Interviewer: The target is a TauD/TfdA-like domain-containing protein from Acidimicrobiales: MTPAAWKITPLGAALGARVEGVDLRSLSDEAWEAVDVLFSEYLVLAFPDQSLTPAQHVAIGEHFGDPFLHPFLTPIPEHPAILEVLKEEHEIGTFGGEHWHCDISFQSPPAAVSLLLGHEIPPIGGDTLFANQFSAYETLSPQLQDLLEGLQAEHCYPNMAAAPTTAARHPLVRVHPVSGRKAIFVNSAFVSKIDGLADDESDMLLAMLEKHQTRTEFIIRVGWSPGQVLIWDNRATLHYAMNDYPGHRRRLQRVTAMERP

The starting binder is a nanobody, numbered sequentially along its chain: DVQLVESGGGLVQPGGSLRLSCAASESISKYLFMAWYRQGPGEQRELVAVIMSGGIAKYADSVKGRFTISRDNAKNMVYLLMSNLRPEDTAVYYCNRFGYRPWGQGTQVTVSS

The predicted pose of the binder on its target:
Amino acid sequence: MTPAAWKITPLGAALGARVEGVDLRSLSDEAWEAVDVLFSEYLVLAFPDQSLTPAQHVAIGEHFGDPFLHPFLTPIPEHPAILEVLKEEHEIGTFGGEHWHCDISFQSPPAAVSLLLGHEIPPIGGDTLFANQFSAYETLSPQLQDLLEGLQAEHCYPNMAAAPTTAARHPLVRVHPVSGRKAIFVNSAFVSKIDGLADDESDMLLAMLEKHQTRTEFIIRVGWSPGQVLIWDNRATLHYAMNDYPGHRRRLQRVTAMERP
Amino acid sequence: DVQLVESGGGLVQPGGSLRLSCAASESISKYLFMAWYRQGPGEQRELVAVIMSGGIAKYADSVKGRFTISRDNAKNMVYLLMSNLRPEDTAVYYCNRFGYRPWGQGTQVTVSS
């Protein structure tokens, strides 16, 4: 059960909890079981005030699965599993996170869990939105549920080497391996077509799905502080990084754990 | 659906330069990857350059060091600056969201003496 020292605060009705009184560096097996129970319930966990080394960040991710080594993006020195998410004070325009997506769906198996550590956080802005994909599936009419369960889509990431693009095929509806709940598993960052449909049918269905998947009722907004770790379930959520902190540096580091076979 | 209109093609001598433009009918900031493709006579369409919403760009080996992709989200524009052009760069050039259809009409680039 949850240790008595832990304070659990729901972040909103759709999903998410803040978990205070936890030191991720030194969890017992029993404490890890409690984290797993909370994670299954809330899909997004925020742990404030953590002091992790890069090695400890990777080790925490290894609880959830093998770390992903990104074929396109450059990791931090000496830690190939850690990607830096950085926007400098002087940079103008967009960065890579201001769209709805889940991480690493172009792999088979896909990403299970992402772990993002805040290092330098703007005083206001730079929040992360999450959208519950169990709710998105469960609120569809039964006829649309049946339609989607028969479909698959290719998730692609561009690879400019002479080799083909990195791609993996997944069903549009996935049964979560822990909870058994069904989630819509598409995102507009990596998916551009649905197998077996004409191009215009695929485009229209994907557009309808994105509008539905990101309905206000499914969304929470999570603020950042230095030392906060967010852990989220890529199989059951979409996320969106706000780009609303002009003139302020924002630096975070991400580890992604791949789903075990 | 976003509509994409390519322009800036033309006839140019070997070693010359062109700047292609791609105008989008709506905001492109929500698309992680925007790309330029090309299709030469009797050839398959090939990916030439891709740019992430954060500005990181990658290029096919055949154009690396000669072409530069950029995007201007304020103007909903994607650009391809081509320099040191060669006859083998002759193609219809297309702008699109990576992996997405349908295609625009493209813009013809012809490199010949």

Where do they meet?

Designer: Mostly at target loops around Phe72, Thr94, His99, Pro158 and Phe190, with adjoining strands and a helix bearing Asp199 and Asp203. All structures and binding effects here come from computation, not experiment. Each trial mutates the incumbent, the best binder so far.

Interviewer: With Phe98 to Met in CDR3, would binding get stronger?

Designer: No, it is predicted to weaken sharply. The ring packs against target Cys156, Tyr157 and Pro158. With methionine, no reliable binding arrangement emerges, so its contacts are unknown.

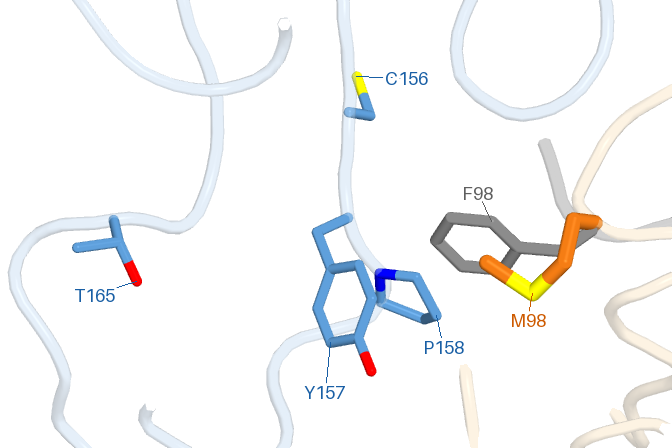
Phe98 to Met near target Cys156, Tyr157 and Pro158, with the old side chain gray, the new orange and target residues blue. Throughout, dashed lines are the polar contacts of just the one model drawn; the text follows the consensus of the predictions, so the two can differ.

Interviewer: Does Ile56 to Val in CDR2 bring stronger binding?

Designer: No, predicted binding matches the incumbent's. Either residue only grazes target Leu73, so one methyl group probably matters little.

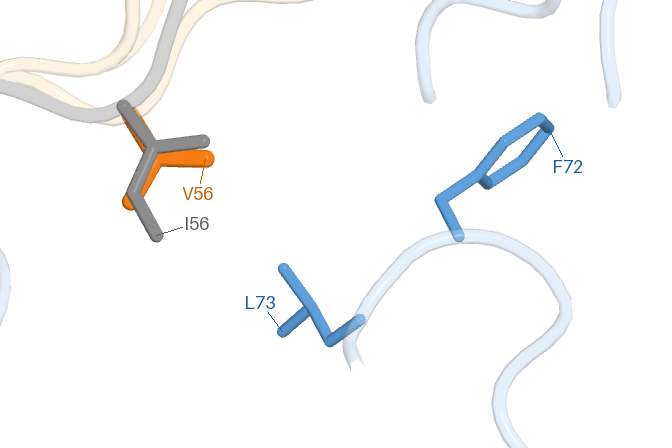
Ile56 to Val beside target Phe72 and Leu73.

Interviewer: How does Gly99 to Lys in CDR3 stack up?

Designer: Ahead in the predictions, so it becomes the incumbent. Lysine keeps the backbone hydrogen bond to target Ser192, packs against Cys156 and forms a salt bridge with Glu154. Binder Arg101 also gains a bridge to target Asp203. Positive charge seems to suit this acidic edge.

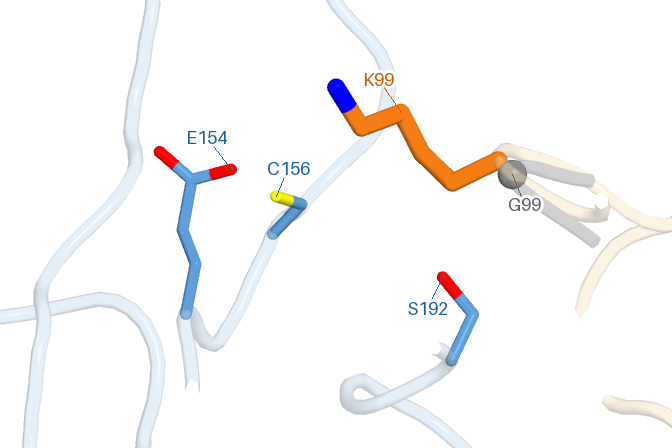
Gly99 to Lys with target Glu154, Cys156 and Ser192.

Interviewer: Is Lys58 to Gln with Tyr59 to Trp, both in CDR2, favourable?

Designer: Favourable, as modelled, and both are kept. Both residues at 58 pack against target Phe72, but glutamine trades a hydrogen bond to that backbone for bonds to the backbones of Pro158 and Met160, and lies against Met160. Either ring at 59 merely brushes Met160. The amide, able to donate and accept hydrogen bonds, is the likelier contributor, but neither mutation is tested alone.

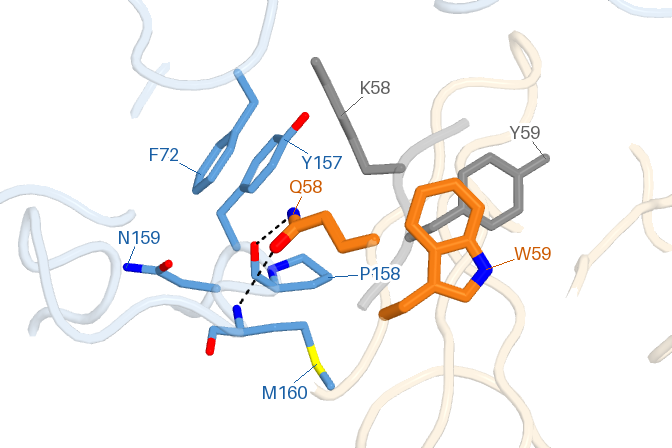
Lys58 to Gln and Tyr59 to Trp near target Phe72, Pro158 and Met160.

Interviewer: What is expected of Tyr100 to Lys in CDR3?

Designer: Improvement, and it is carried forward. Tyrosine rests on target Ser192 and hydrogen-bonds to the Val191 backbone. Lysine bonds to the backbones of both Val191 and Ser188, which may outweigh the lost packing and binder Lys99's lost bond to target Ser192.

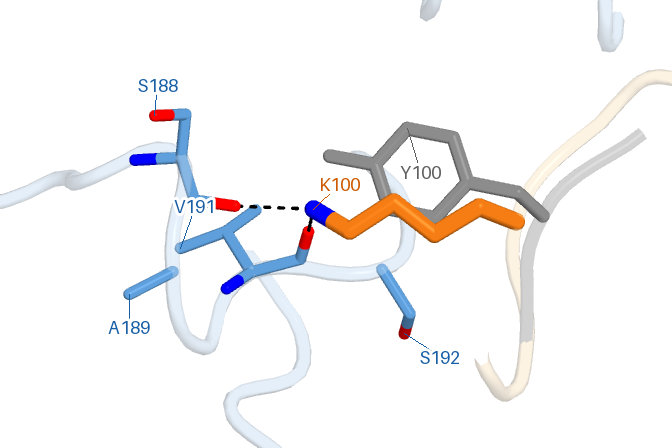
Tyr100 to Lys with target Ser188, Val191 and Ser192.

Interviewer: Would Gly54 to Arg in CDR2, with Phe98 to Leu, strengthen binding?

Designer: No, the prediction is much weaker binding. Glycine hardly meets target Phe95, while arginine packs there, bonds to the Leu86 backbone and pairs with Glu91. But leucine keeps only target Pro158, losing Cys156, Tyr157 and Thr165. I suspect the missing ring, though the mutations come together.

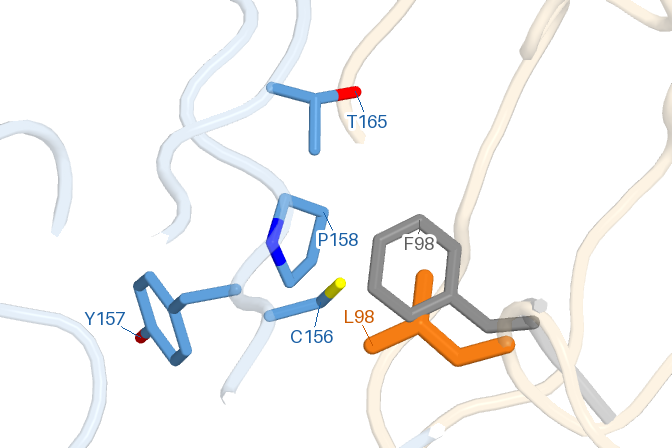
Phe98 to Leu with target Cys156, Tyr157, Pro158 and Thr165.

Interviewer: Does Phe98 to Gly bring tighter binding?

Designer: No, computed binding falls steeply. Glycine leaves only a faint touch on target Pro158, and binder Gln58 loses its hold on Pro158 and Met160. The ring may therefore steady the neighbouring contacts too.

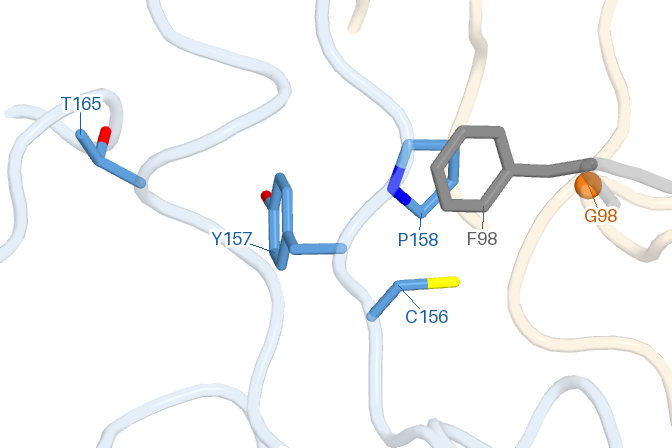
Phe98 to Gly with target Cys156, Tyr157, Pro158 and Thr165.

Interviewer: How does Trp59 to Tyr with Lys99 to Gly compare?

Designer: Behind the incumbent in predicted binding. Position 59 still just skims target Met160, while glycine gives up the Glu154 salt bridge and Cys156 packing. That fits lysine's earlier solo gain, without excluding a role for tryptophan.

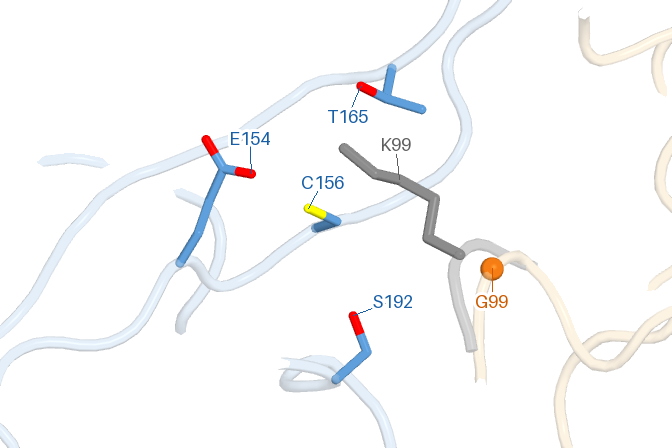
Lys99 to Gly near target Glu154, Cys156 and Ser192.

Interviewer: Is Ser53 to Thr in CDR2 favourable or unfavourable?

Designer: Neither; it is predicted to be neutral, so serine stays. Serine has no consistent contact here, whereas threonine packs against target Thr94 and Phe95. The contacts don't explain why that brings no benefit.

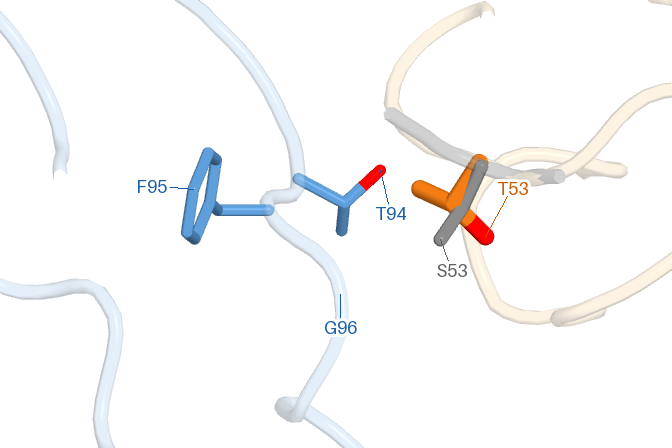
Ser53 to Thr beside target Thr94 and Phe95.

Interviewer: What is the expected consequence of Gly54 to Lys with Phe98 to His?

Designer: Decline, a large one. Lysine reaches target Phe95 and the Leu86 backbone, but histidine retains only Pro158. Binder Gln58 loses its hydrogen bonds, and Lys99 its salt bridge. A smaller, polar ring seems a poor substitute, although position 54 may share the blame.

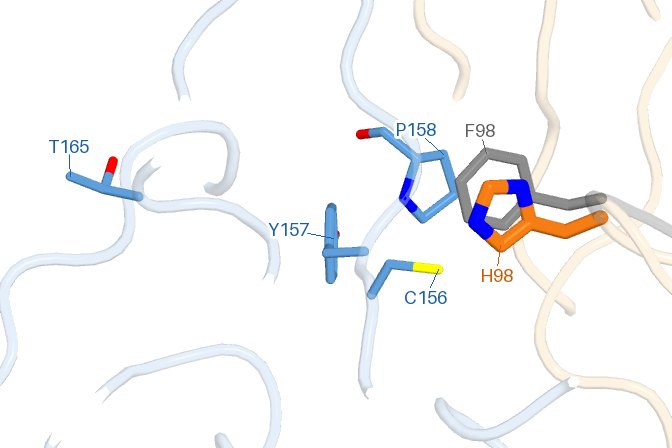
Phe98 to His with target Cys156, Tyr157, Pro158 and Thr165.

Interviewer: With Arg101 to Lys in CDR3, would binding get stronger?

Designer: No, it is expected to weaken. Arginine bridges target Asp199 and Asp203, while lysine holds only Asp199. The charge is unchanged, so arginine's longer reach and broad guanidinium group probably matter.

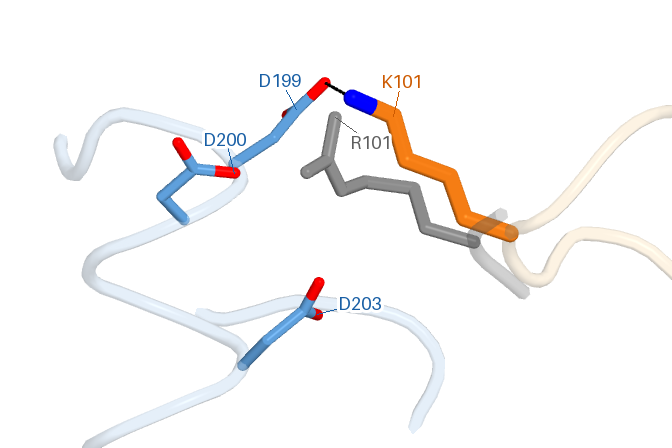
Arg101 to Lys near target Asp199 and Asp203.

Interviewer: Does Gln58 to Thr with Arg101 to Gln bring stronger binding?

Designer: No, modelled binding is far weaker. The shorter threonine keeps packing against target Met160 but loses Phe72 and both backbone bonds. Glutamine at 101 hydrogen-bonds to target Asp199, but both salt bridges go. Either loss could contribute.

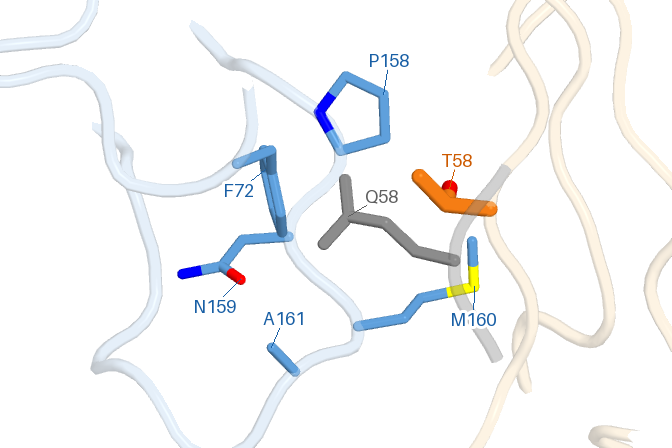
Gln58 to Thr near target Phe72, Pro158 and Met160.

Interviewer: How does Gln58 to Lys with Lys99 to Gly stack up?

Designer: Far behind, by prediction. Lysine at 58 bonds to target Phe72's backbone instead of those of Pro158 and Met160, and glycine at 99 makes no lasting contact. The drop exceeds that from reverting 59 and 99 together, suggesting Gln58 matters more than Trp59.

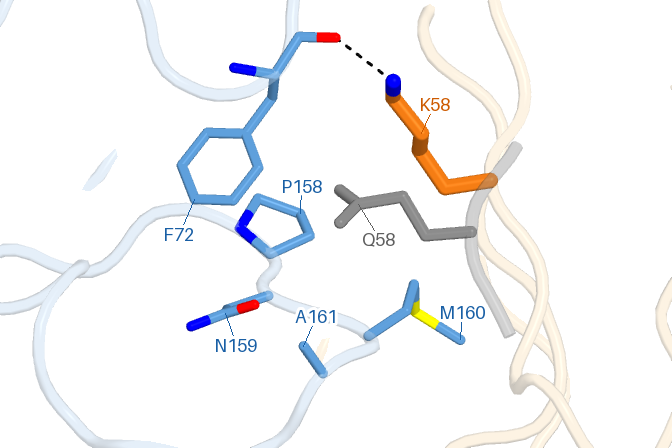
Gln58 to Lys near target Phe72, Pro158 and Met160.

Interviewer: Is Phe33 to Leu in CDR1 favourable?

Designer: Unfavourable for predicted binding. Leucine still packs against target Tyr157 and Pro158 but misses Phe190. The larger ring appears necessary to span this hydrophobic patch.

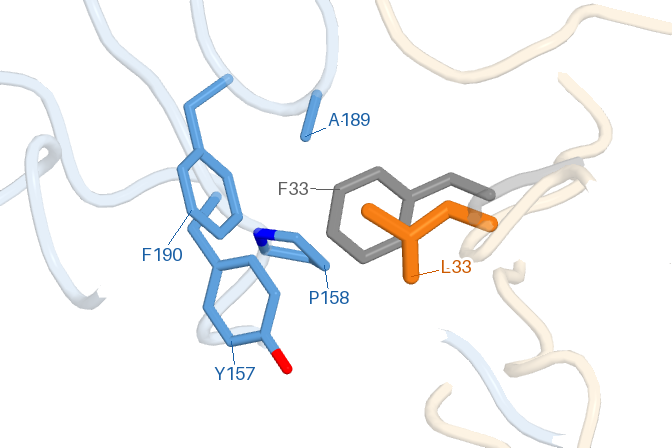
Phe33 to Leu with target Tyr157, Pro158 and Phe190.

Interviewer: What is predicted for Leu32 to Glu in CDR1 with Met52 to Glu in CDR2?

Designer: Improvement, and both join the incumbent. Glu32 keeps leucine's packing against target His99, adds a hydrogen bond to it, and swaps Phe190 for Ala189. Methionine scarcely reaches target Tyr157, whereas Glu52 packs and hydrogen-bonds there. Binder Ser53 also gains bonds to the target backbone at Phe95 and Gly97. Carboxylates plausibly suit these polar rings, but the credit can't be divided.

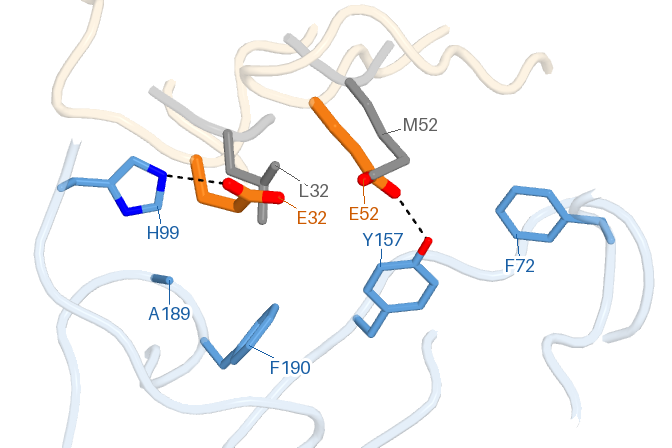
Leu32 to Glu and Met52 to Glu near target His99, Tyr157 and Ala189.

Interviewer: Would Lys30 to Gln in CDR1, with Val50 to Trp in CDR2, strengthen binding?

Designer: No, it is predicted to weaken greatly. Position 30 stays at the fringe of target Glu98 and His99. Valine packs against target Pro158, and tryptophan adds Phe72, Tyr157 and Met160. Yet binder Glu52 loses its packing, and Gln58 and Asn73 each lose a hydrogen bond. Crowding is plausible, though tryptophan isn't tested alone.

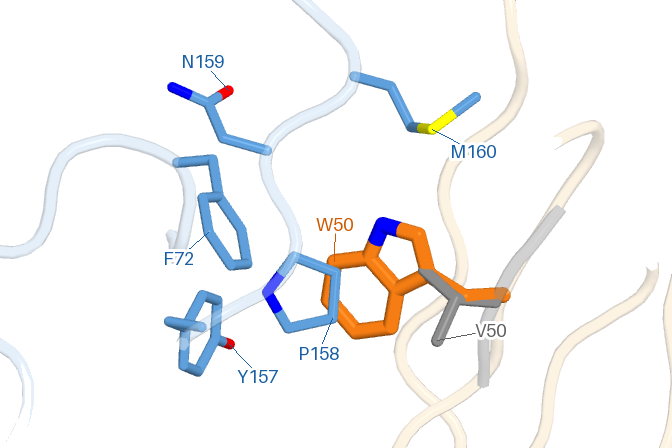
Val50 to Trp among target Phe72, Tyr157, Pro158 and Met160.

Interviewer: Which design is best overall?

Designer: The one carrying Glu32, Glu52, Gln58, Trp59, Lys99 and Lys100. It is predicted to bind far better than the start, with a confidently modelled interface: DVQLVESGGGLVQPGGSLRLSCAASESISKYEFMAWYRQGPGEQRELVAVIESGGIAQWADSVKGRFTISRDNAKNMVYLLMSNLRPEDTAVYYCNRFKKRPWGQGTQVTVSS

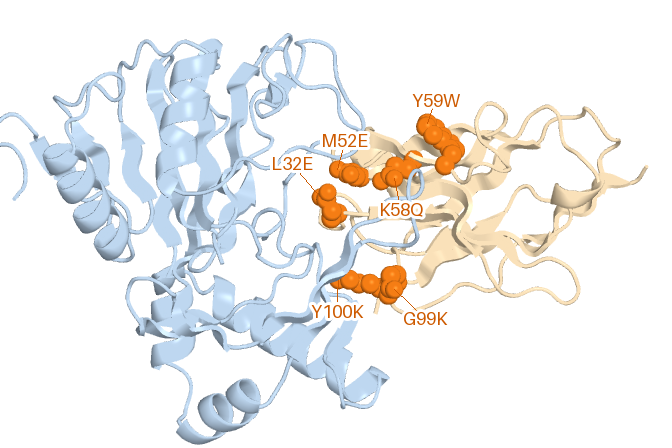
The final complex, target pale blue and binder pale orange, with side chains that differ from the start as orange spheres.

Interviewer: What does this target want from a binder?

Designer: The predictions favour phenylalanines at binder positions 33 and 98, against the target's Tyr157 and Pro158. Around them, they favour Gln58 for the target backbone at Pro158 and Met160, and the Glu32 and Glu52 pair for target His99 and Tyr157.

In CDR3 they favour positive side chains: Lys100 for the target's Ser188 and Val191 backbones, Arg101 for its acidic helix, and Lys99 against its Cys156. The Glu154 salt bridge is absent from the final model, so it may be dispensable.

Conservative swaps at binder positions 53 and 56 look neutral. Avoid replacing either phenylalanine with something smaller, shortening Arg101 or, more tentatively, adding bulk at 50.